Client: A loop proline sits among the many acidic residues of this site on an ester cyclase from Dehalobacterium formicoaceticum. My binder is an antibody Fv, numbered sequentially along each chain.

The target is: MTIEQNKGVIRDLIEENSVDGIDELCALNFVGHLPYFPVPVGKAEFLEFAKMLFTAFPDLNHDIEFQVAENDIVTSCINVSGTHLGEFKVGENEGIPATGNKVEFYDLLIARMENGKAVEIWAQLDALGLLRQLGAPFLK

The starting Fv is: VH: EVQLQQSGPDLVKPGASVKISCKTSGYTITDYSMHWVKQSHGKSLEWIGGIRKGGRRTSYNQKFKDKATMTVDKSSSTGYMELRSLTSEDSAVYYCTRDGEDKGMKNIFAYWGQGTLVTVSS VL: DIQMTQTTSSLSASLGDRVTITCSASQGNINQLNWYQQKPDGTVKLLIYYVSKLYSGVPSRFSGSGSGTDYSLTISNLEPEDIATYYCQQTFSLPMTFGGGTKLEIK

Backbone model:
């Protein structure tokens, strides 16, 4: 796979922003380094996290600012926006009910590619900033 | 003004194929997803599939993946759906649709064609 | 697949009535749920998206609500042009699926 083909796959993954896109474009042995998770997770956990996000922000939108790529790595800088219209809940913690608040933040997404699929992803976003926009109290 | 104009009614024989057109105006056809929906006589709506990025990305309802083929012709701003190996169960009204204006309106069918009646003679 | 159920297939109401049409999903917490109106001539229009957001140009007498598995469309003041069949649709996961429809008649 060429660098441009890999960038195209990750662009589709980001822009489609869907459970079915993740299922198609991420490998079966996928490993995700995701916000709010203290350890890496597999594809099943990534799909559940994505479902939570789409429930919480049904209008979630990704605007790619730029992509850079080298060898099997694609890095994307993404402006993420949406409206908090459903419960935001990660894991077994008590969730944040819909607030109606609009959110906007940047996400840096690094993907390792193999055979035209994402096999490993690192997502780094302003996790505290997002919780602040949702009105969540901070830990002291 | 966004418009979706579908081809007229078709009467076809069992085992044949039919190709339904959906001519678009008021926007660039490759900028939005087009979807196809089946409505059998007196019955609910069934999603057949969606086509985006001029045909580079497609998704089909598994029920229809061996029945329907969707394409887009950018030069004529027209989408097509071909139904093959027709049986009486394919007799229905078929709609093309487009997503809403905003980026947050994916898979929200804001614009609908007028429908195309396909009748498969027995 | 997520199944969408509209248990009421036909509903009669008088002009000016408040009418509620319901839709149940086989899986909970679906916030990608839309409502469509199909007129007797076959014309289909979007009314509501994301459970409760009113589409541009739709009269304010239409509203949507729901959570979990249970969703509803409400018409607060029934008018003659509201004679139609109403469908819910989930777009949370593929295949997208529709409810069976509720035909609204004015009597």
């Amino acid at each position: 796979m060429t660098i441009e083909q890999n960038k195209g796959v990750i662009r589709d993954l980001i822009e489609e922003n869907s459970v079915d896109g993740i299922d198609e474009l991420c490998a079966l042995n996928f490993v995700g380094h995701l916000p709010y998770f203290p350890v890496p997770v597999g594809k099943a956990e990534f799909l559940e996290f994505a479902k939570m996000l789409f429930t919480a922000f049904p209008d979630l939108n990704h605007d790619i600012e730029f992509q850079v790529a080298e060898n099997d790595i694609v890095t994307s800088c993404i402006n993420v926006s949406g409206t908090h219209l459903g419960e935001f809940k990660v894991g077994e913690n008590e969730g944040i009910p819909a607030t109606g608040n609009k959110v906007e933040f940047y996400d840096l997404l690094i993907a390792r590619m193999e055979n035209g699929k994402a096999v490993e992803i690192w997502a780094q976003l302003d996790a505290l900033g997002l919780l602040r926009q949702l009105g969540a109290p901070f830990l002291k | 003004e966004v418009q979706l104009q579908q081809s007229g009614p078709d009467l076809v024989k069992p085992g044949a194929s039919v190709k339904i057109s959906c001519k678009t105006s008021g926007y660039t056809i490759t900028d939005y997803s087009m979807h196809w929906v089946k409505q059998s006589h007196g019955k609910s709506l069934e999603w057949i599939g969606g086509i985006r990025k001029g045909g580079r990305r497609t998704s089909y309802n598994q029920k229809f993946k061996d029945k329907a083929t969707m394409t887009v012709d950018k030069s004529s701003s027209t989408g097509y759906m071909e139904l093959r190996s027709l049986t009486s169960e394919d007799s229905a009204v078929y709609y093309c649709t487009r997503d809403g204006e905003d980026k947050g309106m994916k898979n929200i069918f804001a614009y609908w064609g007028q429908g195309t009646l396909v009748t498969v003679s027995s | 697949d997520i199944q969408m159920t509209q248990t009421t297939s036909s509903l009669s109401a008088s002009l000016g009535d408040r009418v509620t049409i319901t839709c149940s999903a086989s899986q909970g917490n679906i916030n990608q749920l839309n409502w469509y109106q199909q007129k007797p001539d076959g014309t289909v229009k979007l009314l509501i998206y994301y459970v409760s957001k009113l589409y541009s140009g739709v009269p304010s007498r239409f509203s949507g609500s729901g959570s979990g598995t249970d969703y509803s469309l409400t018409i607060s003041n029934l008018e003659p042009e509201d004679i139609a069949t109403y469908y819910c649709q989930q777009t949370f996961s593929l295949p997208m699926t529709f409810g069976g429809g509720t035909k609204l008649e004015i009597k």

Consultant: That proline is the target's P58. The VL loops gather around it, while basic VH side chains face the target's helical residues D12, E15, E16 and E24. Every structure and binding outcome here is computed, with nothing measured. I mark binder residues VH or VL, so unmarked ones belong to the target.

Client: Is VH R56→L + VH K103→L + VL Y50→I neutral as far as binding goes?

Consultant: No, it is predicted to be probably detrimental, so the parent sequence stays. The leucines give up the salt bridges from VH R56 to D12 and from VH K103 to D63. VL I50 still rests against P58 and D59 but lacks the tyrosine's hydrogen bond to the P58 backbone. Lost charge pairing is a plausible cost, though no single mutation can be blamed.

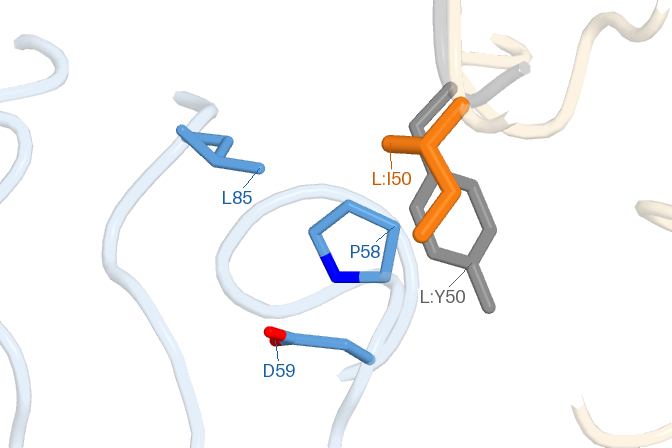
VL Y50→I is shown with the old side chain gray, the new one orange, and target residues P58, D59 and L85 blue. The close-ups each come from a single predicted structure, whose polar contacts are dashed; the text goes by what most predictions agree on, which may be fewer bonds.

Client: With VH D102→N + VL S52→F + VL L94→F, is binding tightened or loosened?

Consultant: Tightened, by the look of the prediction, and this mutant becomes the parent sequence. VL F94, in CDR-L3, lies against D20 as the leucine does, though here without the backbone hydrogen bond. The other two positions make no stable contact before or after, while VH R57 gains a salt bridge to D12. Removing a negative charge near an acidic target may help, but the contributions can't be separated.

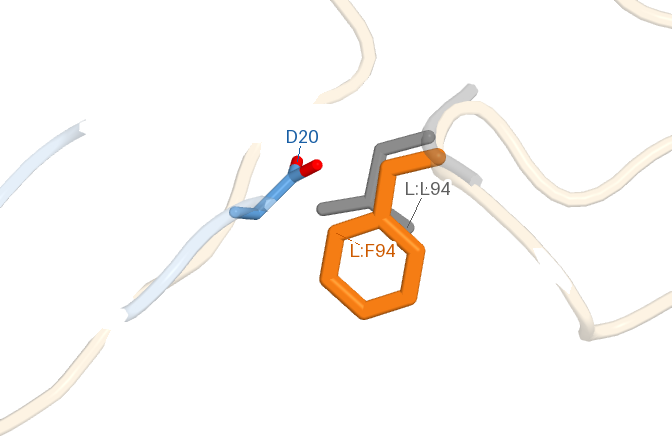
VL L94→F is shown beside target D20.

Client: Is the VL K53→L mutant a stronger binder than the parent sequence?

Consultant: Yes, it is predicted to be stronger, and it is carried forward. This CDR-L2 position trades a salt bridge with D59 for a glancing contact with L85, and VH R52 and VH K106 lose contacts too. That hardly explains a gain, although leucine may suit the neighbourhood of the nonpolar L85 better than lysine does.

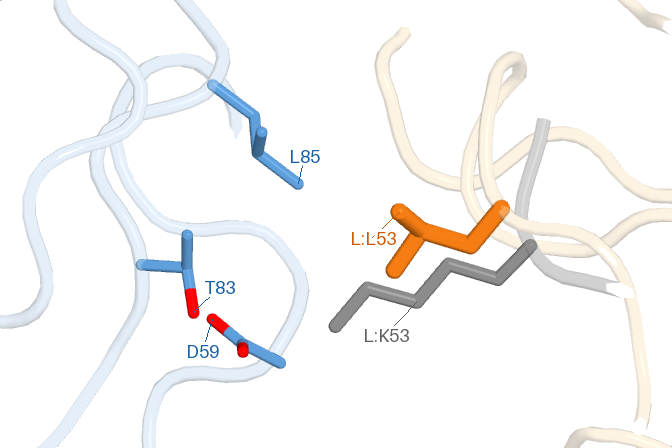
VL K53→L is shown with target D59, T83 and L85.

Client: Is VH R56→N + VH G104→A + VL N31→S a neutral change?

Consultant: No, it is computed to be highly detrimental and is dropped. VH N56 loses the salt bridge to D12, and VH A104 only grazes D59 and N61. In CDR-L1, VL N31 hydrogen-bonds to the backbones of T55 and L85, linking a helix to a loop. The shorter serine bonds to F54 and T55 and no longer reaches that loop. Either loss could matter.

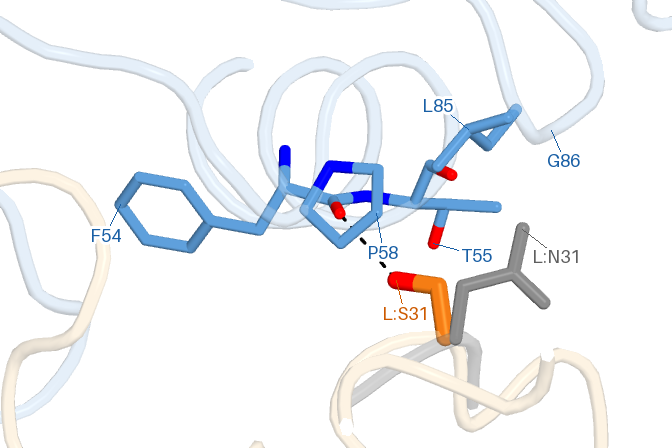
VL N31→S is shown with target F54, T55, P58, L85 and G86.

Client: Does VH R57→D tighten or loosen binding?

Consultant: It loosens it greatly in the prediction, so the arginine stays. From CDR-H2, VH R57 forms salt bridges with D12, E16 and E24. The mutant can't be placed reliably on the target, so its contacts are unknown, but a carboxylate among those acids would presumably be repelled.

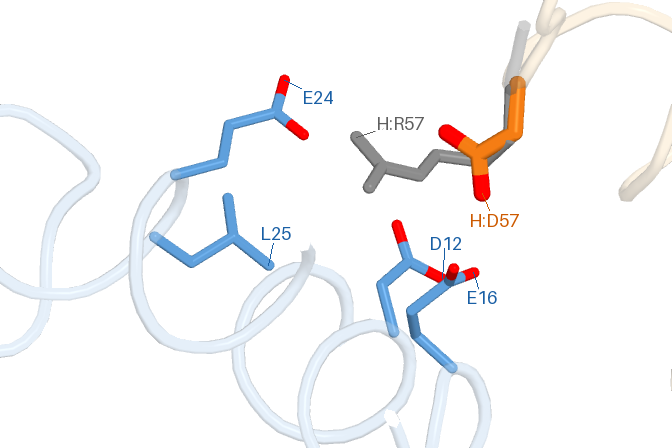
VH R57→D is shown with target D12, E16, E24 and L25.

Client: Does VH G104→D + VH K106→S + VL Y50→V make a stronger binder than the parent sequence?

Consultant: No, it is expected to be far weaker and is set aside. VH D104 brings a negative charge close to D59, while VH S106 gives up a positive charge near E15 and E16, though it bonds to the E16 backbone. VL V50 still touches P58 but loses the hydrogen bond and the D59 contact. A more negative CDR-H3 may suit this surface poorly, but the valine could also contribute.

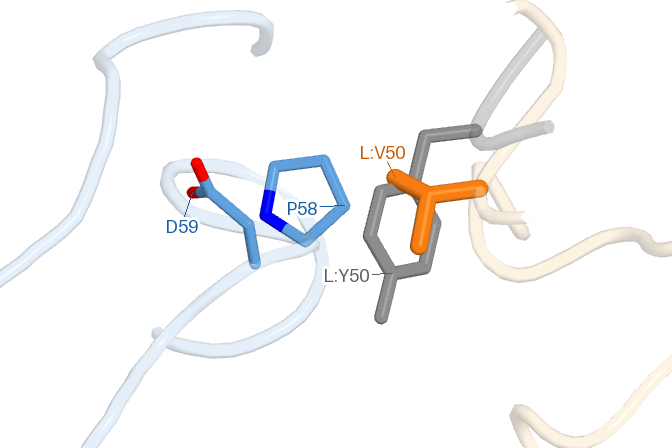
VL Y50→V is shown beside target P58 and D59.

Client: Is VL Y50→K neutral for binding?

Consultant: No, it is predicted to be very harmful, and the parent sequence stands. The tyrosine lies against P58 and D59, whereas the lysine mutant has no dependable bound arrangement. Although D59 offers an opposite charge, it may be costly to shield a lysine from water against the proline ring.

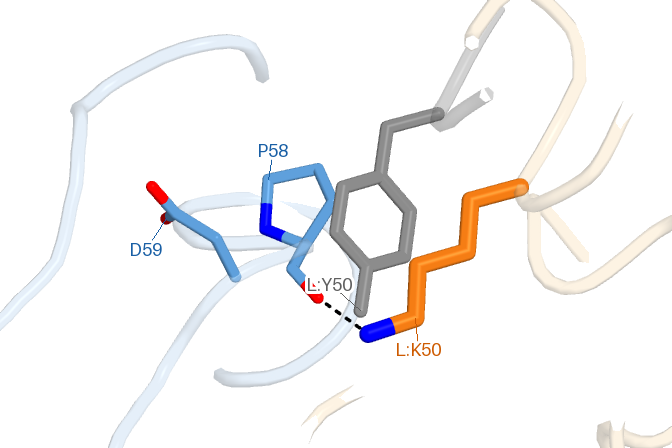
VL Y50→K is shown with target P58 and D59.

Client: With VH R52→T, is binding tightened or loosened?

Consultant: Loosened, as modelled, so the arginine is kept. Threonine at this CDR-H2 position still touches E16 but cannot replace the salt bridge to it, and VH R57 loses its bridge to D12. Weaker charge pairing with the acidic helix is the likely reason.

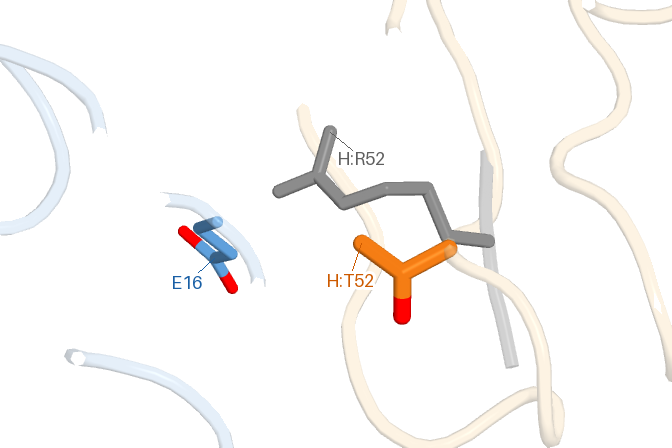
VH R52→T is shown beside target E16.

Client: Is the VL S93→P mutant stronger than the parent sequence?

Consultant: No, its predicted binding is much weaker, and it is discarded. The serine only brushes D20, and the mutant's placement is too uncertain to read contacts from. Proline restricts the backbone and removes its amide hydrogen, so it may distort CDR-L3 between VL F92 and VL F94, which both touch the target.

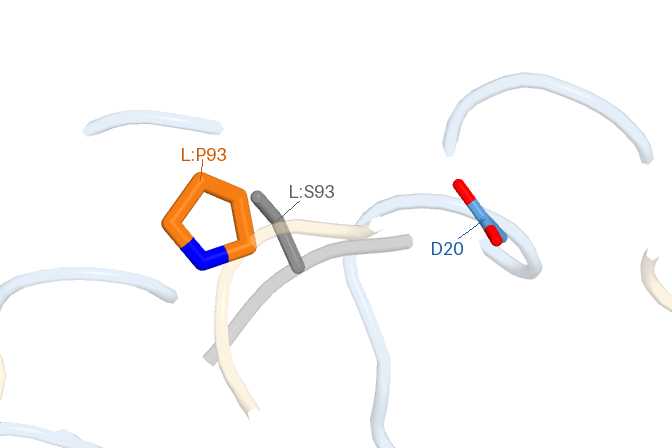
VL S93→P is shown near target D20.

Client: Is VL Y50→A a neutral change as far as binding goes?

Consultant: No, it is predicted to be beneficial, and it joins the parent sequence. Alanine keeps contact with P58 while giving up the hydrogen bond and the D59 contact. Its neighbours now engage, VL F52 with L85 and VL L53 with D59. Farther off, VH K106 settles against E15 and VH R52 loses its salt bridge. Perhaps a small side chain lets CDR-L2 sit closer, as a long lysine would not. Isoleucine and valine appear only alongside other mutations, so their own effects are unknown.

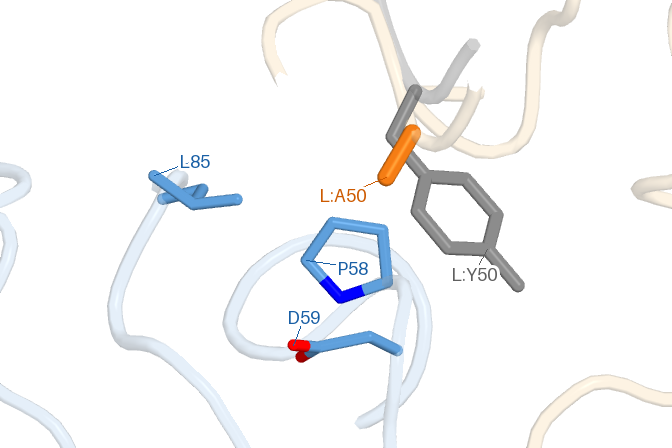
VL Y50→A is shown with target P58, D59 and L85.

Client: Does VL N29→D tighten or loosen the interaction?

Consultant: The prediction has it loosening sharply, so the asparagine remains. The hydrogen bond from the VL N29 backbone to T55 fades to a faint contact, and VL N31 and VL Q32 lose their bonds to the L85 and P58 backbones. Aspartate has nearly the same shape as asparagine, which suggests that its charge unsettles CDR-L1.

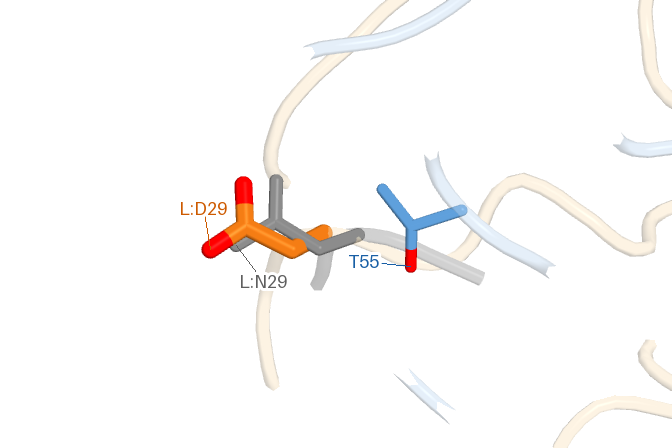
VL N29→D is shown beside target T55.

Client: Does VH R52→Y + VL N29→Q + VL F52→W bind more strongly than the parent sequence?

Consultant: No, it is computed to bind far more weakly and is not kept. VH Y52 and VL W52 preserve the contacts with E16 and L85 respectively, but VL Q29 lets go of T55. VH R57 also swaps D12 for D20, and VL N31 comes off P58. Disturbance of CDR-L1 is again plausible, though the new rings may share the blame.

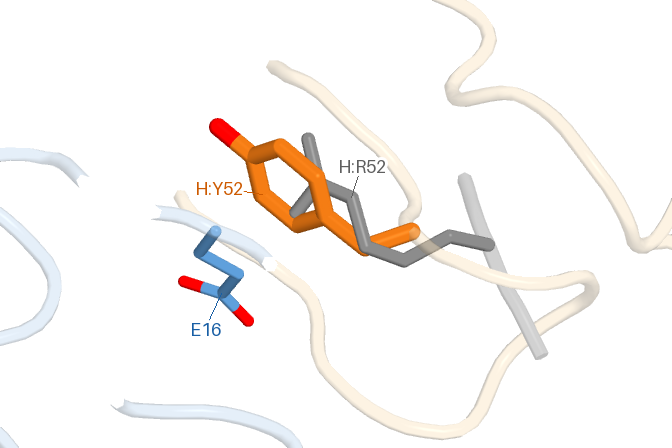
VH R52→Y is shown beside target E16.

Client: Is VL F92→A neutral?

Consultant: No, it is very detrimental to predicted binding, and the phenylalanine stays. Its ring lies against the helical K51 and F54, which alanine cannot reach. Hydrogen bonds from VL N29, VL Q32 and VL F94 vanish as well, so this nonpolar contact may steady both CDR-L1 and CDR-L3.

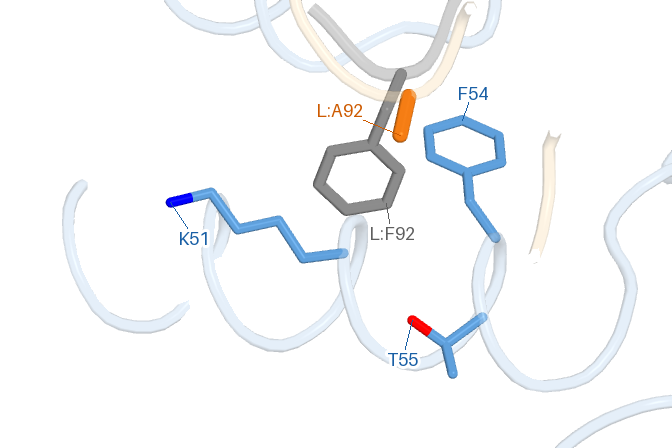
VL F92→A is shown with target K51, F54 and T55.

Client: With VL N31→G, is binding tightened or loosened?

Consultant: Greatly loosened, going by the prediction, so the parent sequence is unchanged. Glycine has no side-chain amide to bond with the T55 and L85 backbones, and merely skims F54, T55 and P58. VL Q32 also loses its hold on P58. Extra loop flexibility may add to the cost.

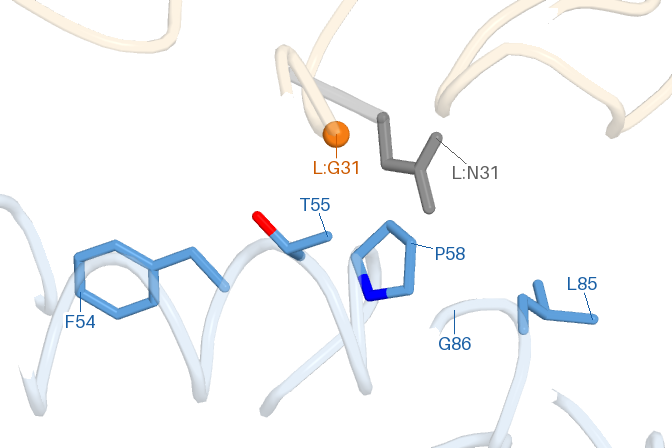
VL N31→G is shown with target F54, T55, P58, L85 and G86.

Client: Is the VH K106→Y mutant a stronger binder than the parent sequence?

Consultant: No, it is modelled as weaker and is left behind. The CDR-H3 lysine lies along E15 and E16, whereas tyrosine touches only E16. VH R52 regains its salt bridge to E16, apparently without making up the difference. The lysine's charge may be useful near these glutamates even without a salt bridge of its own.

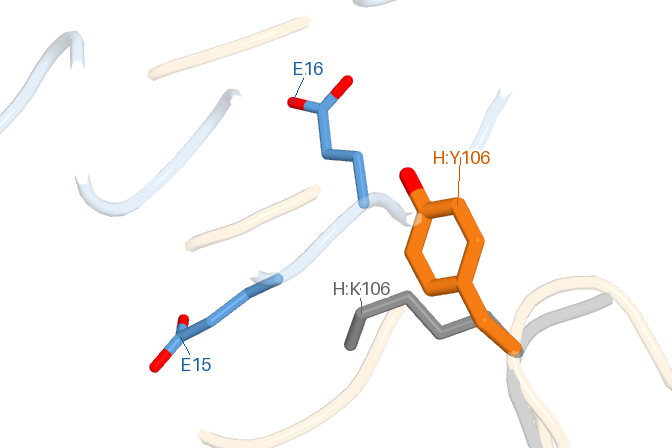
VH K106→Y is shown with target E15 and E16.

Client: Is VH R56→P + VL I30→T + VL N31→P neutral for binding?

Consultant: No, it is predicted to be severely detrimental and is not adopted. VH P56 loses the salt bridge to D12, and VL T30 loses the isoleucine's light touch on F54 and T55. VL P31 rests against those same residues but makes none of the asparagine's hydrogen bonds. The prolines may also reshape their loops, and the effects can't be told apart.

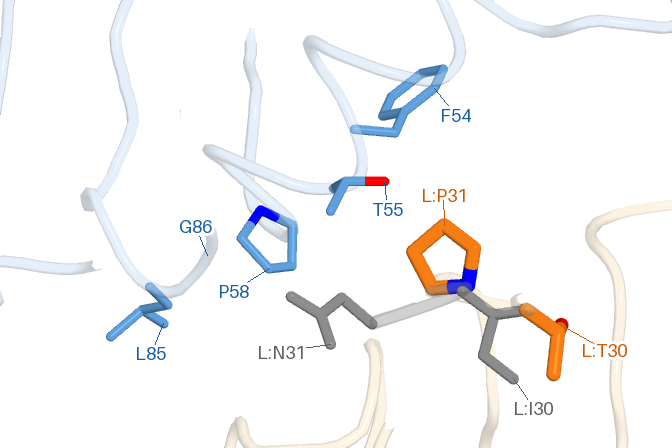
VL N31→P + VL I30→T is shown with target F54, T55, P58, L85 and G86.

Client: Does VL N31→D tighten or loosen binding?

Consultant: It is expected to loosen it a great deal, so the asparagine is retained. No trustworthy complex emerges for this mutant. Asparagine can donate hydrogen bonds to backbone carbonyls and aspartate cannot, so the links to T55 and L85 probably need a donor of the right length. That also fits the serine, glycine and proline mutants.

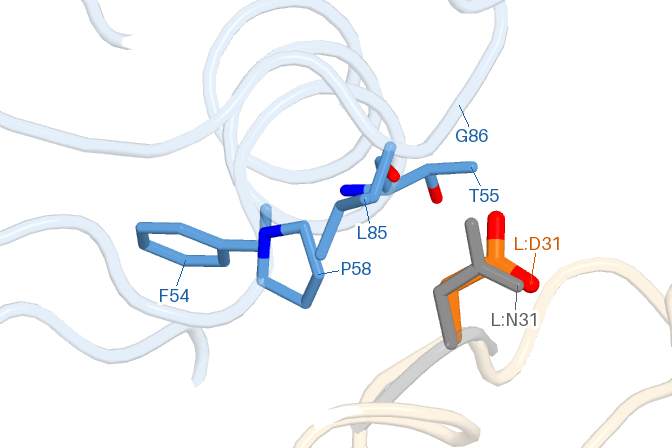
VL N31→D is laid onto the earlier design's pose, with target F54, T55, P58, L85 and G86.

Client: Which design comes out best overall?

Consultant: The one carrying VH D102→N + VL Y50→A + VL S52→F + VL K53→L + VL L94→F. It is predicted to bind far better than the starting Fv, and its interface is modelled with confidence.

Its sequence is: VH: EVQLQQSGPDLVKPGASVKISCKTSGYTITDYSMHWVKQSHGKSLEWIGGIRKGGRRTSYNQKFKDKATMTVDKSSSTGYMELRSLTSEDSAVYYCTRDGENKGMKNIFAYWGQGTLVTVSS VL: DIQMTQTTSSLSASLGDRVTITCSASQGNINQLNWYQQKPDGTVKLLIYAVFLLYSGVPSRFSGSGSGTDYSLTISNLEPEDIATYYCQQTFSFPMTFGGGTKLEIK

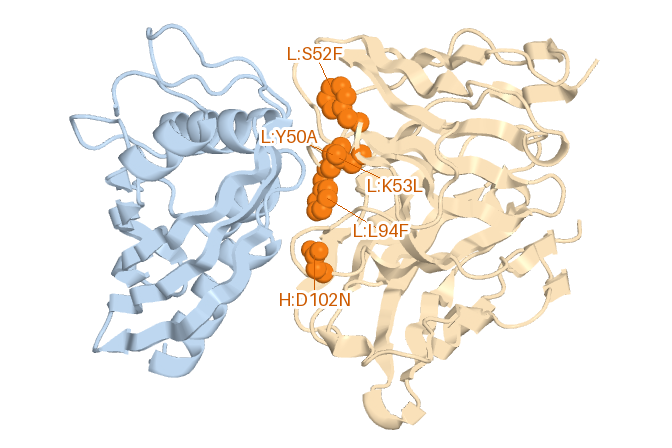
The final complex is shown with the target pale blue, the binder pale orange, and side chains that differ from the start as orange spheres.

Client: So what does this target want from a binder?

Consultant: The predictions favor positive charge facing its acidic helical patch. VH R57 pairs with D12, E16 and E24, VH R56 with D12, and VH K53 and VH K103 with E15, while VH R52 and VH K106 lie against E16. Single mutations support keeping VH R52, VH R57 and VH K106; the case for the others rests on contacts or combined mutations.

Around T55 and P58, they favor neutral amides at VL N29, VL N31 and VL Q32, with VL N31 reaching across to the L85 backbone. They also favor nonpolar contacts: an aromatic ring at VL 92 against K51 and F54, a small alanine at VL 50 against P58, and leucine at VL 53 beside L85. Phenylalanines at VL 52 and VL 94 fit against L85 and D20, though neither has a benefit shown on its own.

They disfavor stripping or reversing the positive VH charges, placing acids at VL 29 or VL 31, cutting back VL N31 or VL F92, and putting lysine at VL 50 or proline at VL 93.